User: A tyrosine on a helix, with more tyrosines nearby, marks a site on the DUF4369 domain-containing protein from Mucilaginibacter. I want to follow a 68-residue minibinder against it.

The target is: MINKPLPCFFIVCILLSNHAFGQTVTDDSTMQKIAIGHVVDNYNTSIGQMSRLYKGPEYEFYDPIIKGNAFFLDVNAFKPGSVTYDGIYYANVQLMYDINKDLAVTLLYNGFSKYSLINSRVQSFDLLNHHFVYVAPDSTNTGTSVDAGFYEEIYGGKLQVLTRWSKSIQNTSTQTSLETFFTTAKKYFYLKKGNNYYSTGSLGSFLDILKDKKKELQQYIKANKIKFKENPEKAMYMIAAEYDQLSK

The starting binder is: NSSSSGLGNLSEAEIKALIALIREEAREAKARGDLIMLNFMLWFLDELIEENGDADLKELFEEVKRMM

Predicted structure:
């Protein structure tokens, strides 16, 4: 992975390759002026592109009295990741993912200013070796209702297997106090088949959605000793990939 | 150089021109409170330093960081 998006913006200086001899003094001054102009143009282009990434609102952290944290995999620290934003790929962006508010959060170089990305402008982001995509269902999608937002893409072929990660804030009463805390993360699995979304969470329901190939998939599951309950993400990945292979 | 070849192999004149430009624009961004512009300038300088290793770029990075 290239660490930064800008490598493709810098154009090597125009060289006066057609000159065979010693007008290099005047040609060097002209080449230098042209080279400086290209570097300045590349800088100006880069600044325009990168500034779009940071146009979201400043991120507001939760009341510290709330126990736990809101973040993906309980990682309460910025980690390097990547974002595709307005169709432009940015490597080495410092990210946290708030799965209570469904916000991707980035840290500025001052080490303390934090900004939420504008969700609908994010096509995808990668964080902690997980790939997230923005899902924007519309009135033409059928099956189960899914919220617009970020989903982990487990598998992306003709089928799409998605995981929605969620935390909520809950209270519990004691005799003398109210305690407020973030729940453990919950995962909700979805399968997109054609234009339909389906909620799933068991091998039975997954195969029912894929019933046109159910016999072949059951044979595949047995042959490969796929154990859905032990690792549902891996199982869904393997079964979805096999379904797409069978549907060629 | 690496896949960021447009950032590497810069001449002293090119680096000097970028330093002058970035310093002036950073001062303007600071004056108007444009934190986002300052952050981009630091990101851009970080790339240049990685590719060129120039001491004047490192000094400019710290100067711009102090503006934030």
């Amino acid at each position: 992975m290239i660490n930064k998006p800008l490598p493709c913006f810098f154009i090597v200086c125009i060289l006066l390759s057609n000159h065979a001899f010693g007008q290099t003094v005047t040609d060097d001054s002209t080449m230098q002026k042209i080279a400086i102009g290209h570097v300045v143009d590349n800088y100006n282009t880069s600044i325009g592109q990168m500034s779009r990434l940071y146009k979201g609102p400043e991120y507001e952290f939760y009341d510290p009295i709330i126990k736990g944290n809101a973040f993906f995999l309980d990682v309460n620290a910025f980690k390097p990741g990547s974002v595709t934003y307005d169709g432009i790929y940015y490597a080495n962006v410092q990210l946290m993912y708030d799965i209570n508010k469904d916000l991707a959060v980035t840290l500025l170089y001052n080490g303390f200013s934090k900004y939420s990305l504008i969700n609908s402008r994010v096509q995808s982001f990668d964080l902690l070796n997980h790939h997230f995509v923005y899902v924007a269902p519309d009135s033409t999608n059928t099956g189960t209702s899914v919220d617009a937002g970020f989903y982990e893409e487990i598998y992306g072929g003709k089928l799409q297997v998605l995981t929605r990660w969620s935390k909520s804030i809950q209270n519990t009463s004691t005799q003398t106090s109210l305690e407020t805390f973030f729940t453990t993360a919950k995962k909700y699995f979805y399968l997109k088949k054609g234009n339909n979304y389906y909620s799933t969470g068991s091998l039975g329901s997954f195969l029912d959605i894929l019933k046109d190939k159910k016999k072949e998939l059951q044979q595949y599951i047995k042959a490969n000793k796929i154990k859905f309950k032990e690792n549902p993400e891996k199982a869904m990945y393997m079964i979805a990939a096999e379904y797409d292979q069978l549907s060629k | 150089n690496s896949s960021s070849s447009g950032l590497g192999n810069l001449s002293e004149a090119e680096i000097k021109a970028l330093i002058a430009l970035i310093r002036e624009e950073a001062r303007e961004a600071k004056a108007r409170g444009d934190l986002i512009m300052l952050n981009f300038m630091l990101w851009f300088l970080d790339e240049l330093i990685e590719e060129n290793g120039d001491a004047d770029l490192k000094e400019l990075f710290e100067e711009v960081k102090r503006m934030m």

Model: That tyrosine is the target's Y43, and the starting binder has no reliable placement on the target. Every structure and outcome here is predicted, and no binding has been measured. Each edit is made in the binder and judged against the best design so far.

User: What does M to E at position 37 do?

Model: Predicted binding is stronger, and the edit is kept. E37, in the binder's second helix, makes no consistent contact with the target, so contacts don't explain the gain. Replacing a greasy side chain with a charged one may favor a particular orientation of the helix.

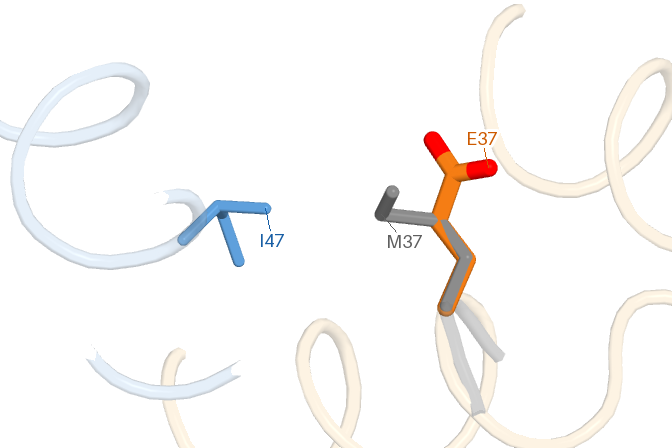
M to E at position 37 is shown with target I47, with the old side chain gray, the new one orange and target residues blue. Throughout, dashed lines are the polar contacts of just the one model drawn; the text goes by what most predictions agree on, which may be fewer bonds.

User: And F to Y at position 44?

Model: The predicted effect is neutral, so F44 stays. Either ring on this second-helix position rests against target Y43 and S46, and the added hydroxyl finds no partner there.

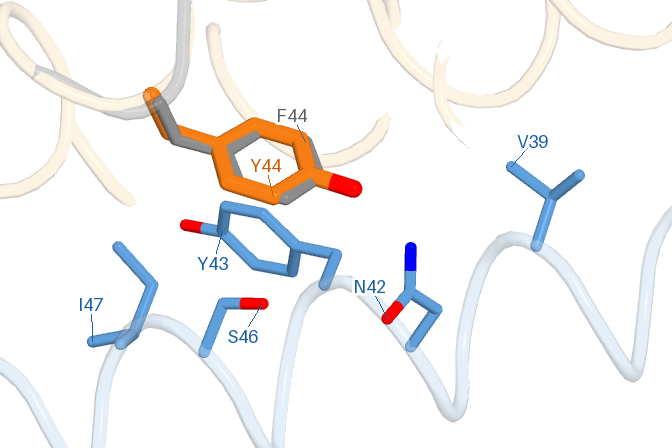
F to Y at position 44 is shown with target N42, Y43 and S46.

User: What about E to N at position 25?

Model: This design is less likely to bind, by the model, and is dropped. E25, in the first helix, lies against target Y43 and hydrogen-bonds to it. With the shorter, uncharged asparagine, the binder has no reliable placement, perhaps because that contact is harder to make in this design.

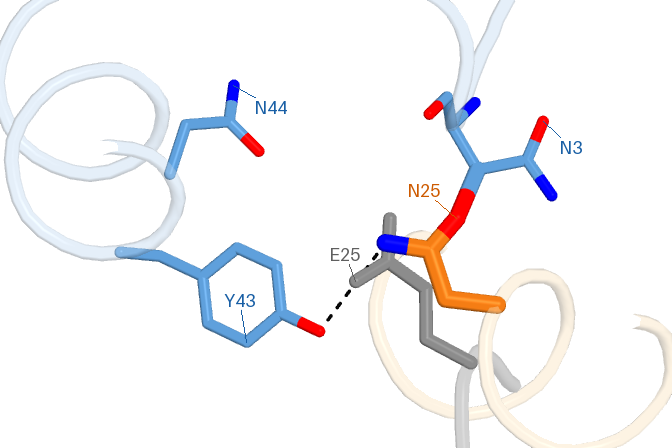
E to N at position 25 is shown with target Y43 and N44.

User: How does L to E at position 10 fare?

Model: The predicted effect is negative, so L10 stays. This loop leucine only grazes target V39, yet glutamate leaves the pose uncertain. A charge may be unwelcome beside that nonpolar side chain.

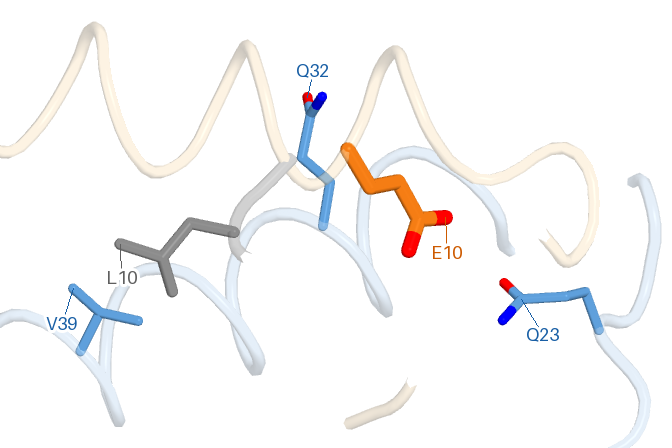
L to E at position 10 is laid onto the earlier pose, with target Q32 and V39.

User: What if E to N at position 25, W to M at position 43 and F to Y at position 44 come together?

Model: Predicted binding is stronger, and all three carry forward. Binder N25 retains the hydrogen bond to target Y43. Binder M43 touches target M50 and Y109, as the tryptophan did, and also reaches Y54. Binder Y44 adds a hydrogen bond to target N42, while binder N39 loses contact with Y109. Flexible methionine may fit better than a rigid double ring, but it is never tried alone, so the gain belongs to the combination.

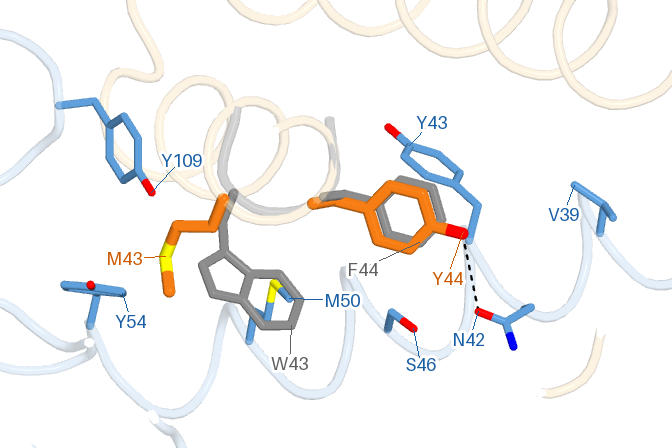
F to Y at position 44 and W to M at position 43 are shown with target N42, Y43, M50, Y54 and Y109.

User: What follows from L to F at position 35?

Model: Predicted binding weakens, and the edit is dropped. L35, in the second helix, brushes target L108, N110 and S113. Phenylalanine brushes only L108 and the binder shifts, suggesting that a large nonpolar ring sits awkwardly against this loop.

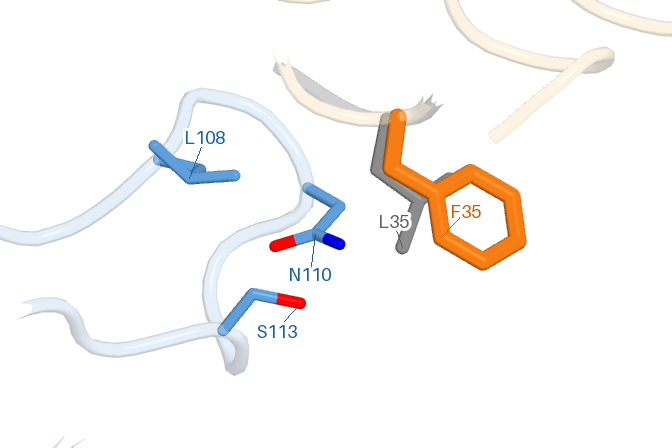
L to F at position 35 is shown with target L108, N110 and S113.

User: And D to P at position 46?

Model: By the model, the design is less likely to bind, so D46 stays. The aspartate rests against target Y109 and hydrogen-bonds to it. Proline cannot make that side-chain bond and tends to break helices, and either could explain why the pose becomes unreliable.

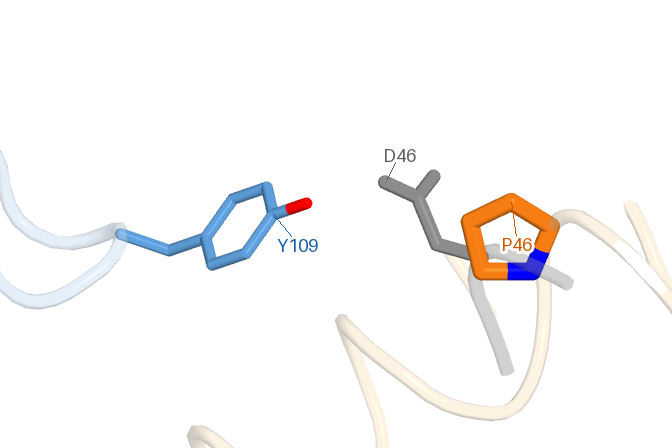
D to P at position 46 is shown with target Y109.

User: What does L to I at position 18 change?

Model: Predicted binding is about the same, and L18 stays. In the first helix, leucine touches target V39 and Y43, while isoleucine touches only Y43. The binder shifts, bringing its L7 and Y44 against target N42 and its N39 against Y109, which may offset the loss.

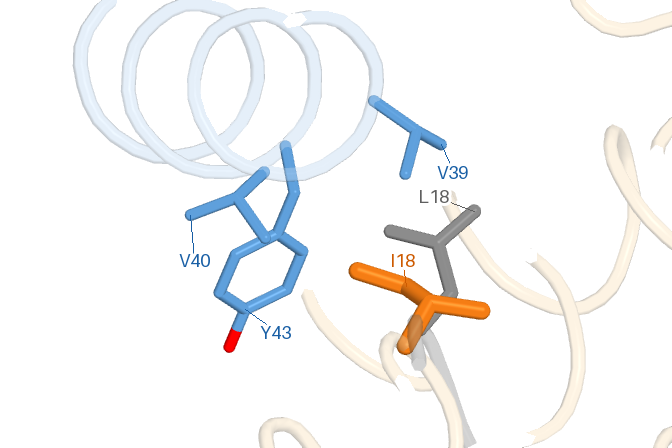
L to I at position 18 is shown with target V39, V40 and Y43.

User: How about E to D at position 14?

Model: The predicted effect is negative, and the edit is set aside. E14, in the first helix, lies along target A35, I36 and V39. Aspartate keeps the charge but gives no dependable pose, so glutamate's extra carbon probably matters for reaching this nonpolar patch.

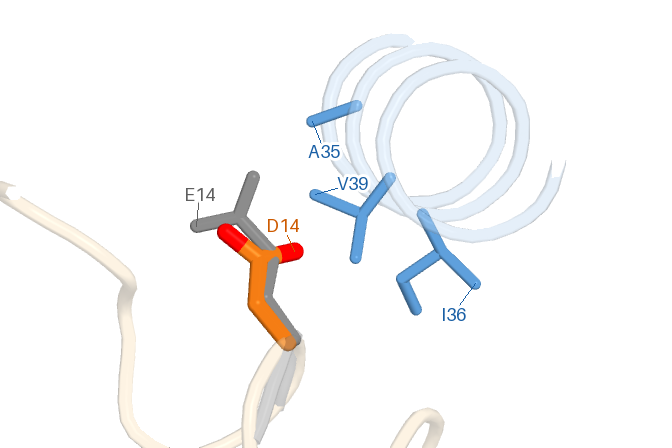
E to D at position 14 is laid onto the earlier pose, with target A35, I36 and V39.

User: And E to W at position 14?

Model: Predicted binding is weaker, so E14 remains. Tryptophan keeps target V39 but trades A35 and I36 for F10 as the binder moves, and binder N39 meets Y109. The patch seems to suit a long, slim side chain better than a short or bulky one.

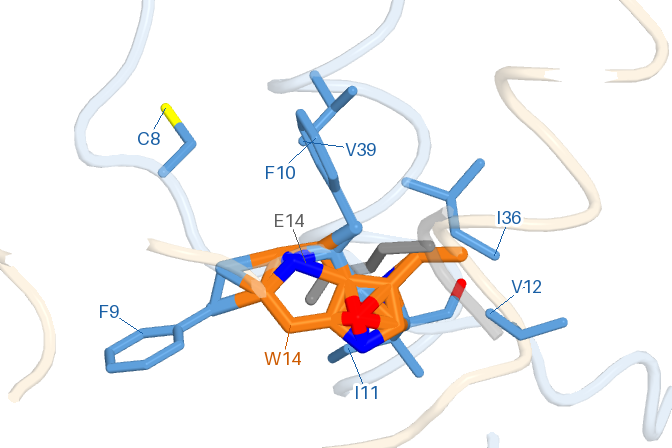
E to W at position 14 is shown with the old binder laid onto the new pose, with target F10, I36 and V39.

User: What happens with Y to F at position 44?

Model: The model makes this design less likely to bind, and Y44 stays. Removing the hydroxyl removes the hydrogen bond to target N42, and the pose becomes uncertain. The two rings were interchangeable earlier, when that bond was absent, so the hydroxyl's value appears to depend on the surrounding residues.

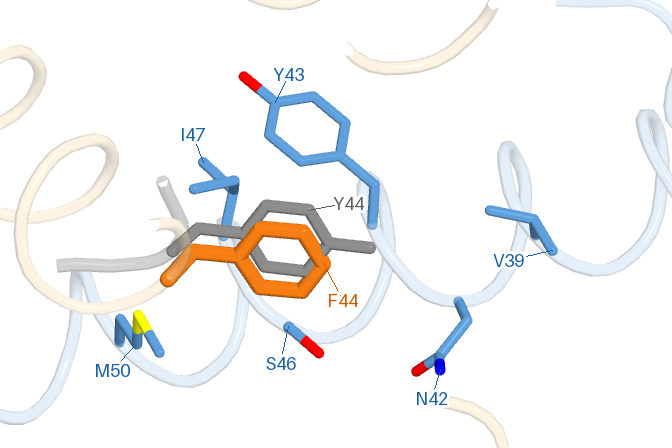
Y to F at position 44 is shown with target N42, Y43 and S46.

User: What about F to Y at position 40, Y to H at position 44 and D to E at position 46 together?

Model: Their predicted effect is negative, and the set is dropped. Binder Y40 keeps target M50 and S51, loses Y54, and hydrogen-bonds to the backbone of S51 and R52. Binder H44 keeps target Y43 but loses N42 and S46. Binder E46 preserves the bond to Y109, which binder N39 now touches too. The losses at position 44 are a plausible cause, but this design cannot separate the edits.

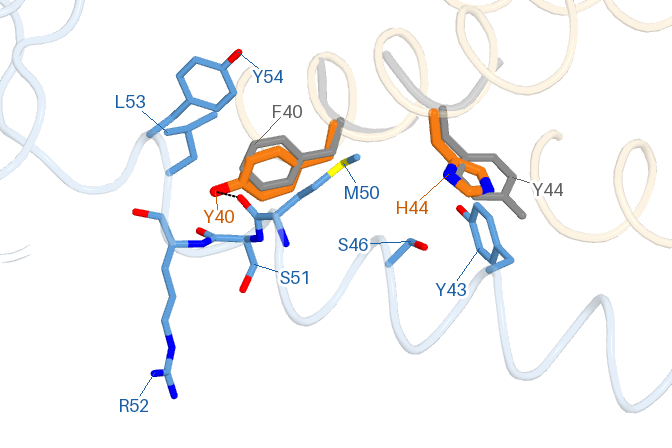
F to Y at position 40 and Y to H at position 44 are shown with target Y43, S46, M50, S51, R52 and Y54.

User: And F to Y at position 40 alone?

Model: Predicted binding is much stronger, making this the best design so far. In the second helix, Y40 keeps phenylalanine's contacts with target M50, S51 and Y54 and adds I47. Binder N39 gains a hydrogen bond to Y54, L35 settles against target L108, and M43 trades target Y109 for L53. The gain may come from this wider reseating of the helix. It also suggests that the previous setback involved the other two edits.

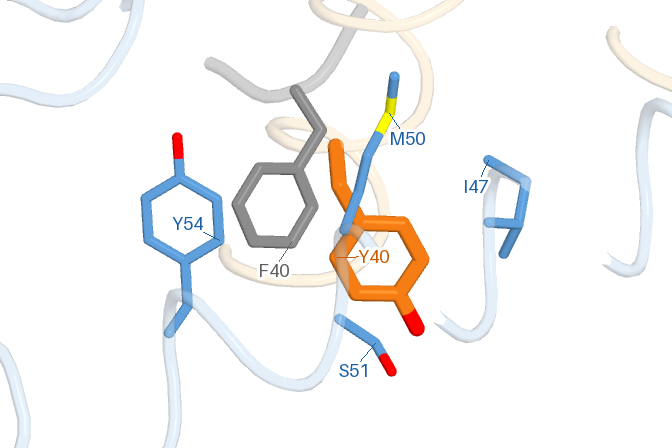
F to Y at position 40 is shown with target I47, M50, S51 and Y54.

User: What does Y to A at position 40 do?

Model: The predicted effect is positive, and A40 is carried forward. Alanine touches only target I47 and M50, but binder I36 trades target Y115 for S51, and binder M43 regains Y109. A ring is evidently unnecessary here. Tyrosine and alanine both reach I47, unlike phenylalanine, and the smaller residue may also let its neighbors fit better.

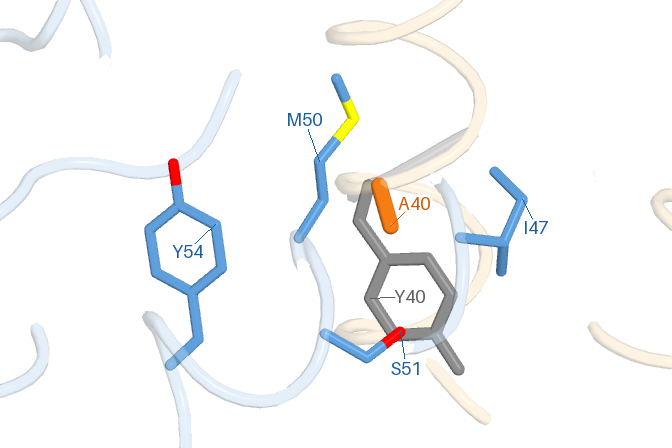
Y to A at position 40 is shown with target I47, M50, S51 and Y54.

User: How do N to M at position 1, L to Q at position 35 and N to Y at position 39 fare together?

Model: This design is far less likely to bind, by the model, and is discarded. Binder position 1 loses a faint contact with target Y89, and Q35 swaps contact with L108 for a hydrogen bond to N110. Binder Y39 still touches target Y54, L108 and Y109, but asparagine's bonds to Y54 and the Y109 backbone give way to one with the L107 backbone. Binder M43, Y44 and D46 also lose some packing, despite new contacts to target Y115 and N42. Disturbing the bonds at position 39 may be costly, though no edit is isolated.

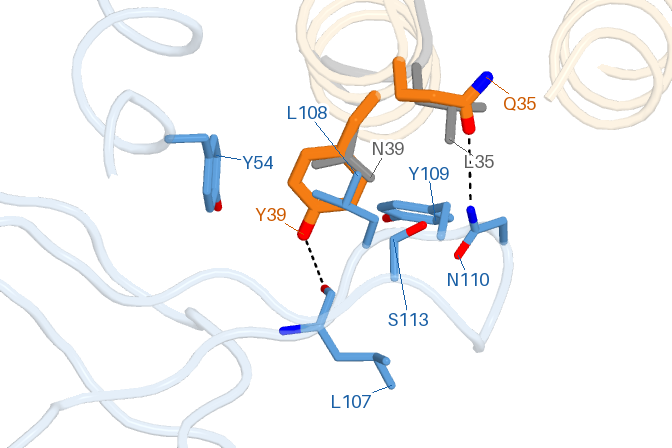
N to Y at position 39 and L to Q at position 35 are shown with target Y54, L107, L108, Y109 and N110.

User: What about A to S at position 13, L to I at position 18 and Y to L at position 44?

Model: Predicted binding is much weaker, so none is kept. Binder S13 hydrogen-bonds to target Q32, which alanine simply touched, and binder L7 meets N42. However, binder I18 loses target Y43. Tyrosine at position 44 covered target Y43, S46, I47 and M50, whereas leucine reaches just V39 and I47. Two side chains leaving Y43 at once could explain the drop, without singling out either.

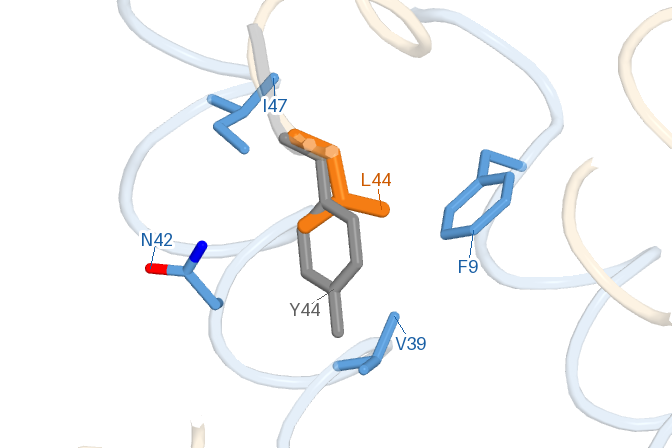
Y to L at position 44 is shown with the old binder laid onto the new pose, with target V39, N42 and I47.

User: And L to V at position 7?

Model: The prediction is essentially unchanged, and L7 stays. This loop leucine only skims target N42, and valine makes no lasting contact, so there seems little to lose.

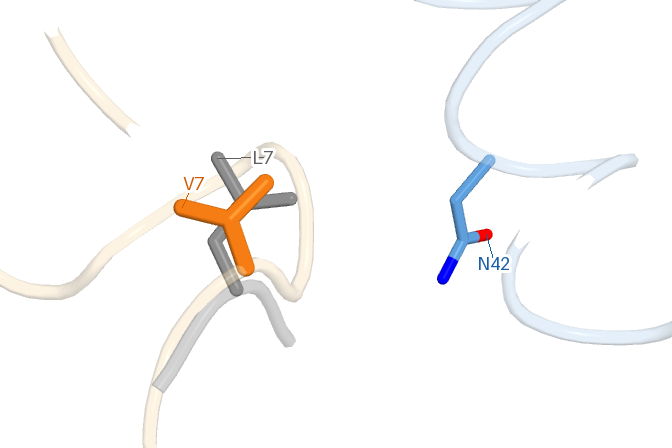
L to V at position 7 is shown with target N42.

User: What comes of L to H at position 35?

Model: Predicted binding holds about level, so L35 stays. Histidine gives up contact with target L108 for a hydrogen bond to Y115, while binder E14 gains target I36. Unlike phenylalanine, this smaller, polar ring finds a bonding partner, which may make the exchange even.

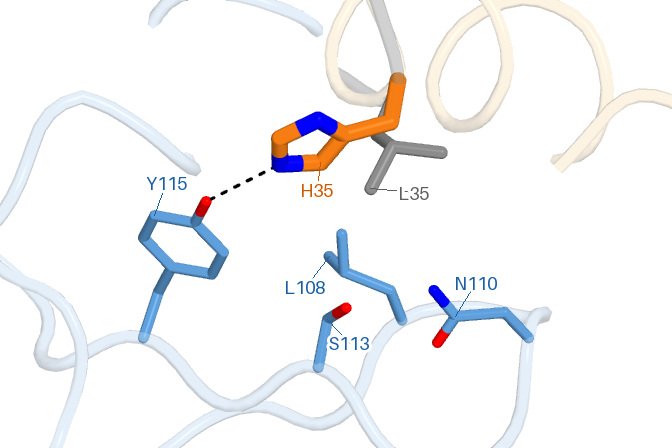
L to H at position 35 is shown with target L108, N110, S113 and Y115.

User: Which design is best overall, and what does this target want?

Model: The best is the design that introduced A40. It differs from the start at binder N25, E37, A40, M43 and Y44, has a confidently modelled interface, and is far more likely to bind, by the model.

Its sequence is: NSSSSGLGNLSEAEIKALIALIRENAREAKARGDLIELNAMLMYLDELIEENGDADLKELFEEVKRMM

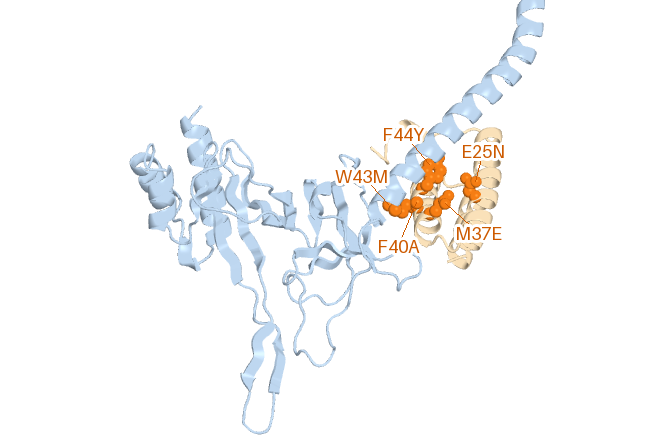
The final complex is shown with the target pale blue, the binder pale orange and side chains that differ from the start as orange spheres.

The predictions favor surrounding target Y43 with nonpolar side chains at binder positions 18, 21 and 22, a hydrogen-bonding partner at 25 and tyrosine at 44. Position 14 favors glutamate's long, slim side chain against target V39.

Along the second helix, they favor alanine at 40 against target I47 and M50. In the best design, flexible methionine at 43 reaches target M50, L53, Y54, Y90 and Y109, while asparagine at 39 and aspartate at 46 supply hydrogen bonds to Y54 and Y109. Glutamate is preferred to methionine at 37, and positions 7 and 35 allow some variation.

The predictions argue against glutamate at 10, aspartate or tryptophan at 14, phenylalanine at 35 and proline at 46. They also suggest caution in replacing binder N39 or Y44.